# Swapping side chains on a minibinder for a DUF521 domain-containing protein

The target was a DUF521 domain-containing protein.

Target sequence: MERLTFEGNFCDIAQCKEIPCPYNGECSQRKVWERLKAYEDTHMMPSDVTSMRMDMAIIAALFNGVDVDRMKELAEADKAGRLVVLPCNVGNVVYGFYGKKTILPMVAKWIETNTDGWCIAAQYTPMAPTFYRFSDFGKTVFLTHEEAEKALEAME

Starting minibinder: GPSPSPPPIIIPSAPDEDGKPTVYVLADDKAFVFEDGKLEAVDADDDAVQEALLSPDNTGYEASSLEEAARILREEFGVDPEELLALLQ

In silico complex, binder last:
Amino acid sequence: MERLTFEGNFCDIAQCKEIPCPYNGECSQRKVWERLKAYEDTHMMPSDVTSMRMDMAIIAALFNGVDVDRMKELAEADKAGRLVVLPCNVGNVVYGFYGKKTILPMVAKWIETNTDGWCIAAQYTPMAPTFYRFSDFGKTVFLTHEEAEKALEAME
Amino acid sequence: GPSPSPPPIIIPSAPDEDGKPTVYVLADDKAFVFEDGKLEAVDADDDAVQEALLSPDNTGYEASSLEEAARILREEFGVDPEELLALLQ
């Protein structure tokens, strides 16, 4: 969107012939022009302002209650490769498949890592944990029964 | 492809008022219950099956085969697995 305002005296730009000015320099056309120029002088288009306001609202909602020092700590940990986002909490119920069509609830019992990466150990019996990689969540293990049902339907 | 037969799972539950164990078995995408010495088919999504699986007192077994499951049922839980084996054939 091209800029509409430019430098100059509004009365000259508009070629106004009313002398003396009946509005004492405060006509509505001058006010509109000068306000529009002030907006355009920020070098932001209306779409830029709208986008920025939405981004800032999202950021404020996501970080509500988290101070700047904590946000810096998290960012530094992530840059250093020391931040891990867990797919579930220990103690959560997760849903996997037994056989071809059975959805089986399990308890996420512990988290472990090795040279192959991170995984969640989920159990329906104390003798037989199943190990799910973080990337298995949403594919072969799910946080809700409904998600598991939808995944089964998608495989038919 | 891979074998279609997942390991049988045996999940004991608290005994009923008569002291007889309730034992759930999952095998071949099917679920069964032994209750009062009787075998019945149940839905794996049944609330009772789900509660047994998620119980903190769960002392269940994952058998390596149907034959091992039969031995566990007979030896650990005192139930006759023959009807179950017939249903799974």
């Amino acid at each position: 969107m091209e800029r509409l305002t430019f430098e100059g005296n509004f009365c000259d730009i508009a070629q106004c012939k009313e002398i003396p000015c009946p509005y004492n320099g405060e006509c509505s056309q001058r006010k509109v022009w000068e306000r529009l120029k002030a907006y355009e002088d920020t070098h932001m288009m209306p779409s830029d302002v709208t986008s920025m306001r939405m981004d800032m609202a999202i950021i404020a909602a996501l970080f509500n209650g988290v101070d700047v020092d904590r946000m810096k700590e998290l960012a530094e940990a992530d840059k250093a490769g020391r931040l891990v986002v867990l797919p579930c909490n220990v103690g959560n119920v997760v849903y996997g498949f037994y056989g071809k069509k059975t959805i089986l609830p399990m308890v996420a019992k512990w988290i472990e890592t090795n040279t192959d990466g991170w995984c969640i150990a989920a159990q329906y019996t104390p003798m037989a944990p199943t190990f799910y990689r973080f990337s298995d969540f949403g594919k072969t293990v799910f946080l809700t029964h409904e998600e598991a049902e939808k995944a089964l339907e998608a495989m038919e | 492809g891979p074998s279609p037969s997942p390991p049988p799972i045996i999940i004991p539950s608290a005994p009923d008022e008569d002291g007889k164990p309730t034992v759930y078995v999952l095998a071949d995408d099917k679920a069964f219950v032994f209750e009062d010495g009787k075998l019945e088919a149940v839905d794996a999504d049944d609330d009772a099956v789900q509660e047994a699986l998620l119980s903190p007192d769960n002392t269940g077994y994952e058998a390596s085969s149907l034959e091992e499951a039969a031995r566990i049922l007979r030896e650990e839980f005192g139930v006759d697995p023959e009807e179950l084996l017939a249903l799974l054939q």

Every structure and binding effect described here was computed, not measured.

## A44T, V49F and T59E

The first mutant changed A to T at position 44, V to F at 49 and T to E at 59. The binder's loop residues A44 and T59 had grazed the target's T102 and P126, respectively, while V49, in the first helix, had no stable contact.

Predicted binding was better than that of the starting design, and this mutant became the baseline. The new threonine rested against target T102, the phenylalanine brushed L104, and the glutamate still only grazed P126. Extra bulk at 44 and 49 may have filled gaps, though no swap was tested alone.

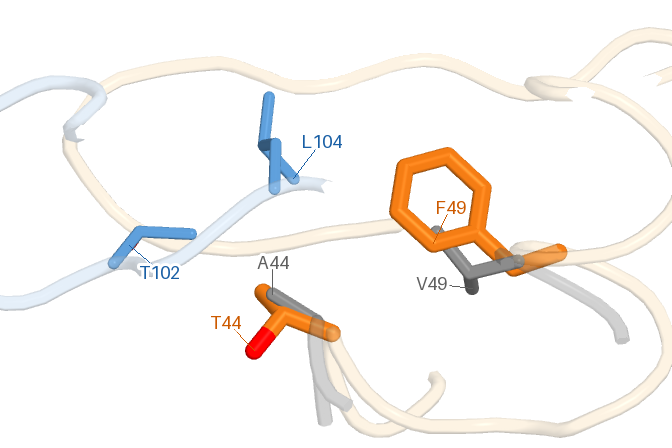
A44T and V49F beside target T102 and L104, with old side chains gray, new ones orange and target residues blue. The close-ups each come from a single predicted structure, whose polar contacts are dashed; the text goes by what most predictions agree on, which may be fewer bonds.

## P7R, P8I and N58P

Next came P to R at position 7, P to I at 8 and N to P at 58, all in loops. The binder's P7 had hydrogen-bonded through its backbone to target Y98, which P8 brushed. N58 had skimmed target T125 and P126.

This variant's modelled binding underperformed the baseline. R7 kept the backbone bond and added one to target A128, while P58 leaned on target Y124 and P126. However, the binder shifted, pulling its P6 off target Y98 and G99 and its L26 off target L104. The lost packing may have outweighed the new bonds.

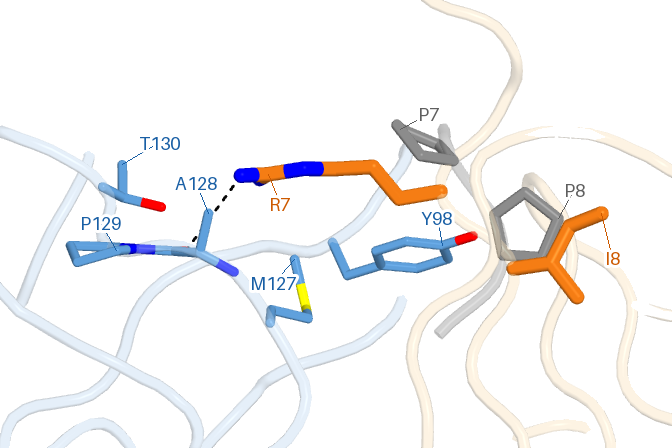
P7R and P8I with target Y98 and the stretch from M127 to T130.

## L26A, D29Q and E59V

This mutant combined L to A at position 26, D to Q at 29 and E to V at 59. L26, on the binder's second strand, had nestled against target Y98 and L104, with a backbone hydrogen bond to Y98. D29 had lain along the target's G99–K101 loop, hydrogen-bonding to the K100–T102 backbone and the T102 side chain. E59 had grazed target P126.

Per the model, these swaps probably lowered affinity sharply. No reliable binding arrangement emerged. Shrinking the leucine and removing a charge suited to backbone NH groups were both plausible causes.

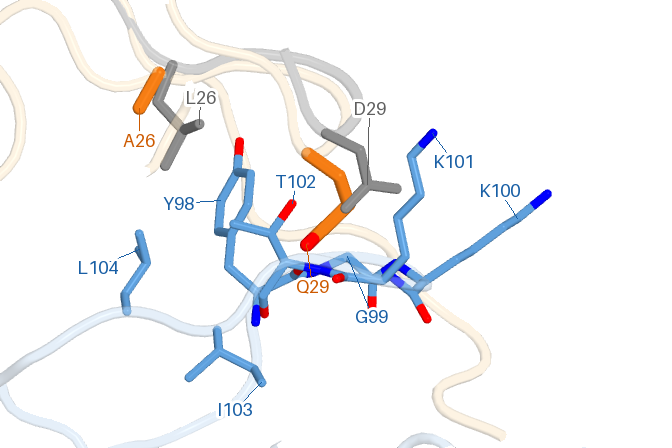
D29Q and L26A overlaid on the earlier design's pose, beside target Y98 through L104.

## S3V, L26A and F49D

Here the swaps were S to V at position 3, L to A at 26 and F to D at 49. The binder's S3 and F49 had lightly touched target K100 and L104, respectively, and L26 had sat against target Y98 and L104.

Computed binding was far worse than the baseline's, and the binder could not be placed with confidence. Losing L26 was again a suspect, though putting a charge beside the target's greasy L104 could also have hurt.

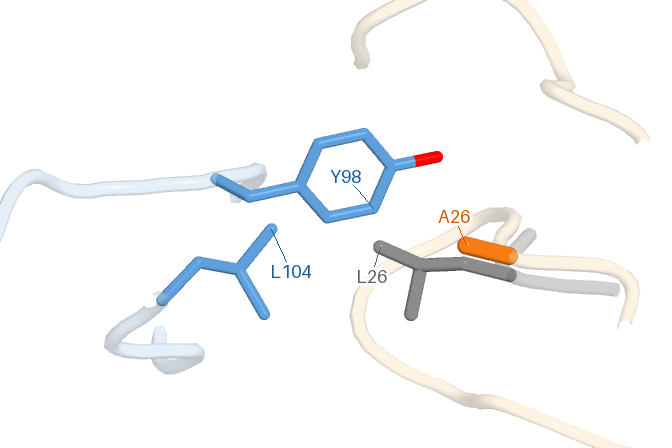
L26A overlaid on the earlier design's pose, with target Y98 and L104.

## I9V, D29E and E62P

This mutant changed I to V at position 9, D to E at 29 and E to P at 62. I9, on the binder's first strand, had pressed against target Y98 and Y124. D29 had gripped the target's G99–T102 stretch, and E62 had no lasting contact.

Its predicted binding badly underperformed the baseline, leaving no trustworthy complex to inspect. Glutamate keeps aspartate's charge but is one carbon longer, so it may have overshot the backbone hydrogen bonds. The other swaps could not be ruled out.

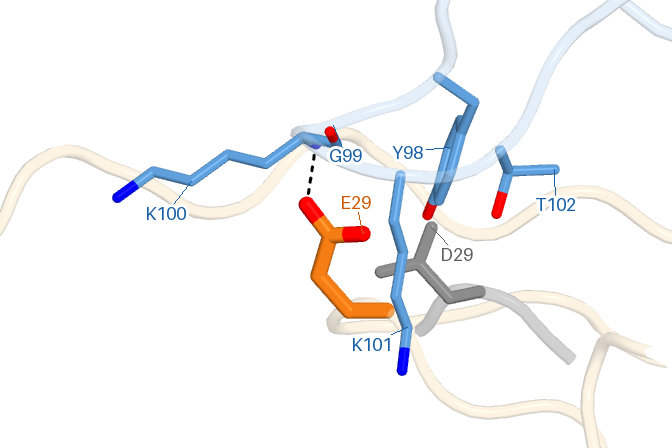
D29E beside target Y98 through T102.

## L26M, E59Q and E62L

The next swaps were L to M at position 26, E to Q at 59 and E to L at 62. Of the old residues, only L26 had made substantial contact, with target Y98 and L104.

The model suggested a steep drop in affinity and gave no dependable pose. Methionine is hydrophobic too, but its flexible, unbranched chain may have been a poor substitute for leucine's shape. The accompanying swaps left that uncertain.

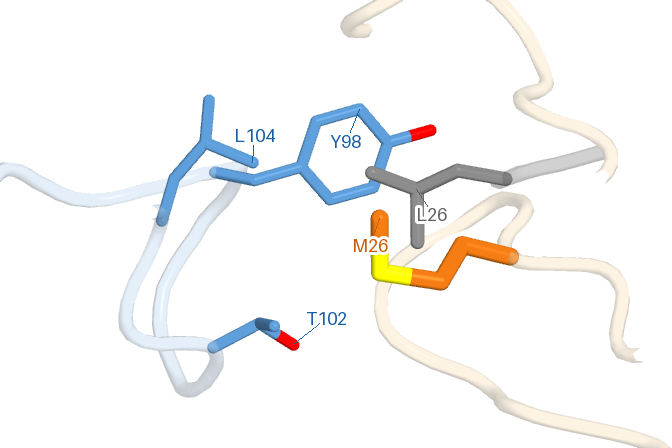
L26M with target Y98, T102 and L104.

## L26F

A lone swap, L to F at position 26, replaced the leucine lying against target Y98 and L104.

Predicted binding was far worse than the baseline's, again without a credible pose. This time position 26 alone was responsible. Alongside the alanine and methionine mutants, the result suggested a site that needed leucine's size and shape as well as its greasiness.

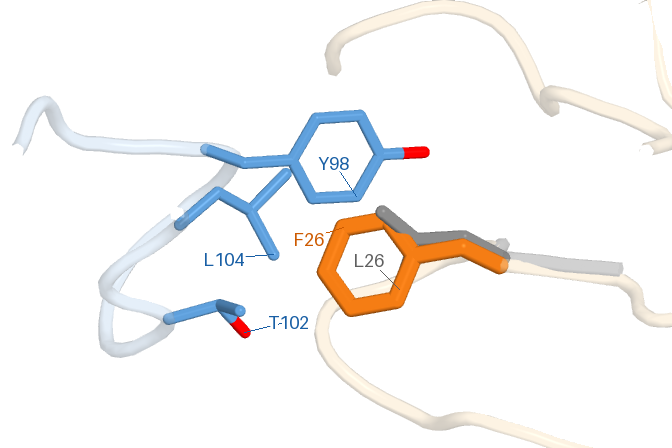
L26F overlaid on the earlier design's pose, near target Y98, T102 and L104.

## V42I, T44V and E59K

Three loop swaps followed: V to I at position 42, T to V at 44 and E to K at 59. V42 had no steady partner, T44 had rested on target T102, and E59 had grazed target P126.

The variant's computed binding paralleled the baseline, which stayed in place. Contacts were unchanged. Valine resembles threonine in shape, so the hydroxyl at 44 was probably dispensable.

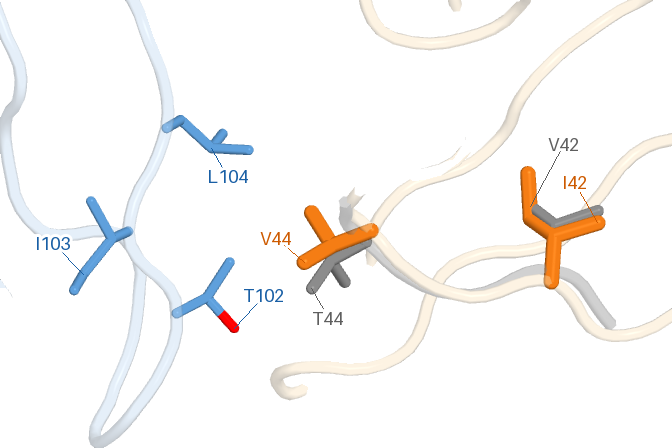
T44V and V42I near target T102, I103 and L104.

## E59I

Swapping E to I at position 59 put a hydrophobic residue where glutamate had skimmed target P126.

Per the model, this probably did not alter affinity, and it was not kept. Isoleucine only brushed target T125 and P126, apparently too lightly for its chemistry to matter.

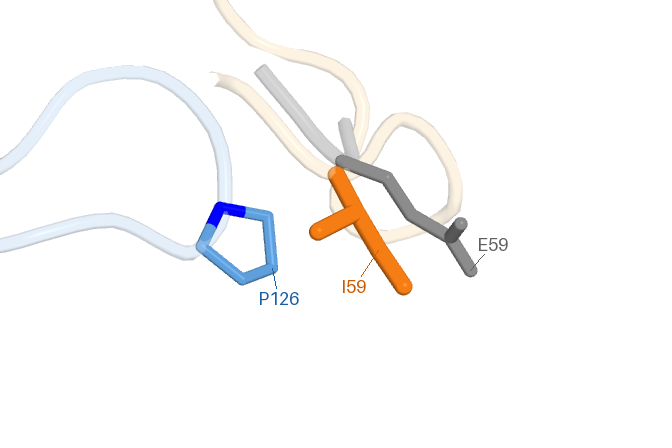
E59I beside target P126.

## Q50H

In the binder's first helix, Q to H at position 50 replaced a glutamine resting on target P105.

Predicted binding was better than the baseline's, and the swap was carried forward. Histidine stayed on P105, and the binder's neighboring F49 now packed against target L104. A flat ring often sits well on proline, and it may have helped seat the helix.

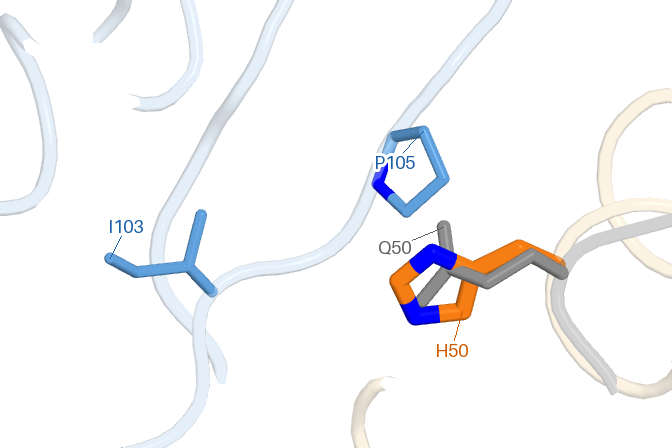
Q50H with target I103 and P105.

## I9H, I11Y and T44V

This mutant changed I to H at position 9, I to Y at 11 and T to V at 44. I9 had lain against target Y98 and Y124, I11 had brushed target Y124 and T125, and T44 had met target T102.

Its modelled binding fell far short of the baseline, with no reliable placement. Valine at 44 had been tolerated earlier, so the likelier culprits were a polar ring at 9 or a bulkier residue at 11.

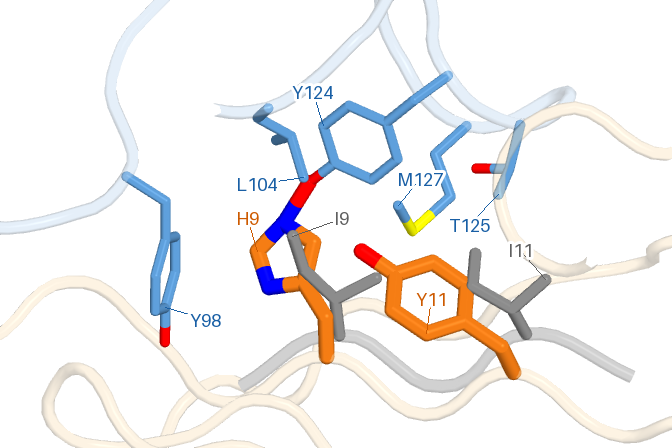
I9H and I11Y near target Y98, Y124 and T125.

## I9L

Next, I to L at position 9 moved the branch point of the side chain touching target Y98 and Y124.

The model indicated little change in affinity, so the baseline stood. Leucine reached both tyrosines, and the binder's L26 gained contact with target T102. This site seemed to accept either aliphatic shape.

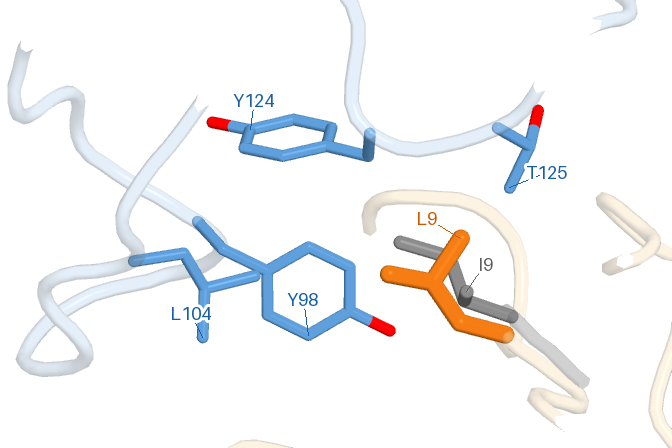
I9L with target Y98, L104, Y124 and T125.

## I9V, K20N and T44P

These swaps were I to V at position 9, K to N at 20 and T to P at 44. I9 had contacted target Y98 and Y124, T44 had met target T102, and K20 had no regular partner.

Expected binding was on par with the baseline, which was retained. V9 kept only target Y124, which the binder's L53 no longer packed against, while P44 still met target T102. New hydrogen bonds, from binder D45 to target H145 and binder E62 to target Y124, may have compensated.

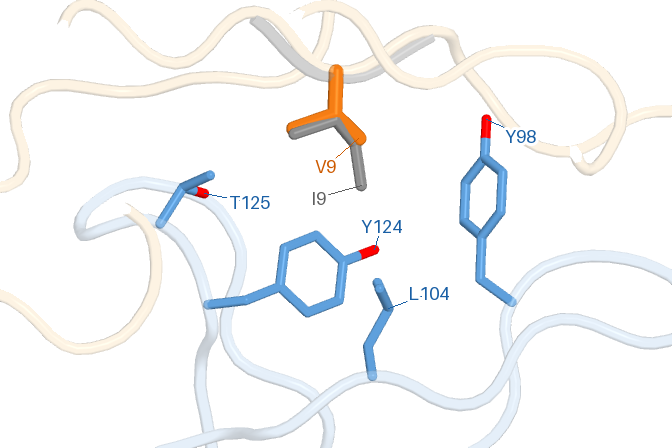
I9V with target Y98, L104, Y124 and T125.

## P7D, I9L and N58S

This mutant changed P to D at position 7, I to L at 9 and N to S at 58. P7's backbone had bonded to target Y98, I9 had touched target Y98 and Y124, and in this baseline N58 had hydrogen-bonded to the Y124 backbone.

Its predicted binding outperformed the baseline, and all three swaps were kept. D7 and L9 preserved the old contacts, while S58 settled against target T125. Elsewhere, binder L26 reached target T102, and binder D45 bonded to target H145, though close to the target's similarly charged E149. Since I9L alone had been neutral, the gain probably involved position 7, position 58 or the combination.

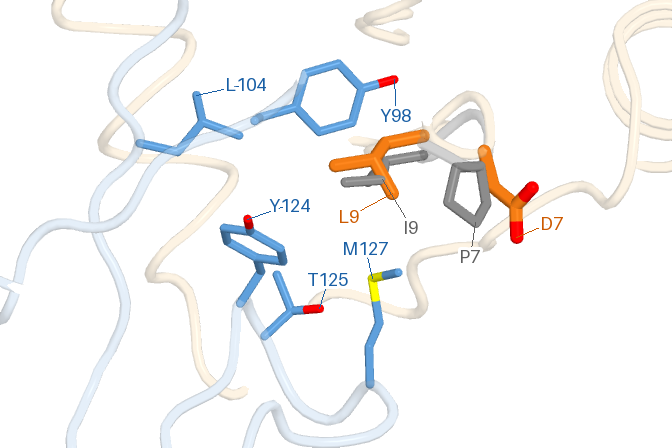
I9L and P7D near target Y98, Y124, T125 and M127.

## D45E

Swapping D to E at position 45 lengthened the loop residue that had bonded to target H145 near E149.

Per the model, affinity probably stayed the same, and the swap was not adopted. Glutamate kept the bond, packed against H145 and no longer sat close to E149. These seemingly favorable contacts did not explain the flat result.

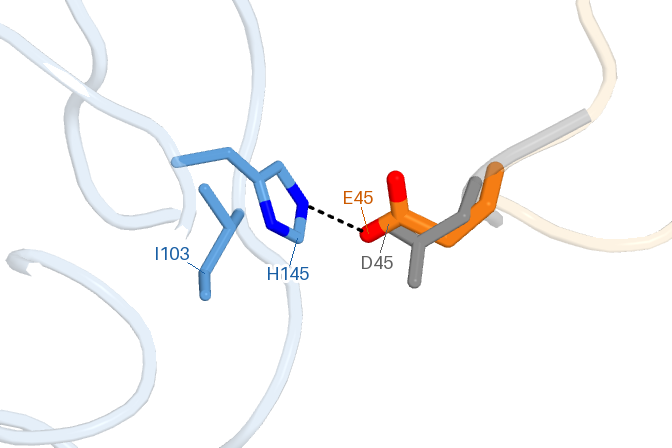
D45E with target I103 and H145.

## A27V, E51A and P56E

Here the swaps were A to V at position 27, E to A at 51 and P to E at 56. A27 and P56 had grazed target Y98 and P126, respectively, while E51 had no persistent contact.

Computed binding was on par with the baseline, which remained. E56 formed a salt bridge with target K109, perhaps earning little because water competes for such charges.

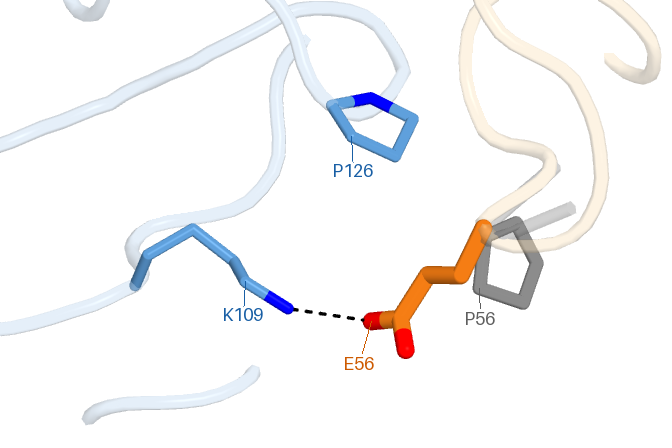
P56E with target K109 and P126.

## What the predictions favored

The best design carried P7D, I9L, A44T, V49F, Q50H, N58S and T59E. Its interface was confidently modelled, and its predicted binding was far better than the starting design's.

Final sequence: GPSPSPDPLIIPSAPDEDGKPTVYVLADDKAFVFEDGKLEAVDTDDDAFHEALLSPDSEGYEASSLEEAARILREEFGVDPEELLALLQ

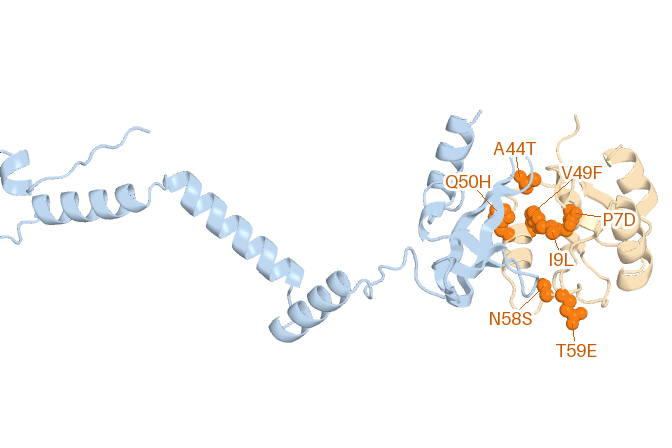
The final complex, with the target pale blue, the binder pale orange and side chains that differ from the start as orange spheres.

Above all, the predictions favored leucine at binder position 26, against target Y98 and L104. Aspartate at 29 appeared to suit the target's K100–T102 backbone, although it was never changed alone. Position 9 accepted a branched aliphatic residue by target Y124, with isoleucine and leucine also reaching Y98. Position 7 bonded to that tyrosine through its backbone with every side chain tried.

Along the binder's helix, the model preferred histidine to glutamine at 50, on target P105. Binder F49 and the unvaried L53 and L54 covered the surrounding hydrophobic surface. A compact residue at 44 sufficed against target T102, and position 59 was permissive.

The predictions argued against replacing the binder's L26 or D29, even conservatively, and against pairing histidine at 9 with tyrosine at 11. Extra contacts from positions 45 and 56 brought no computed gain.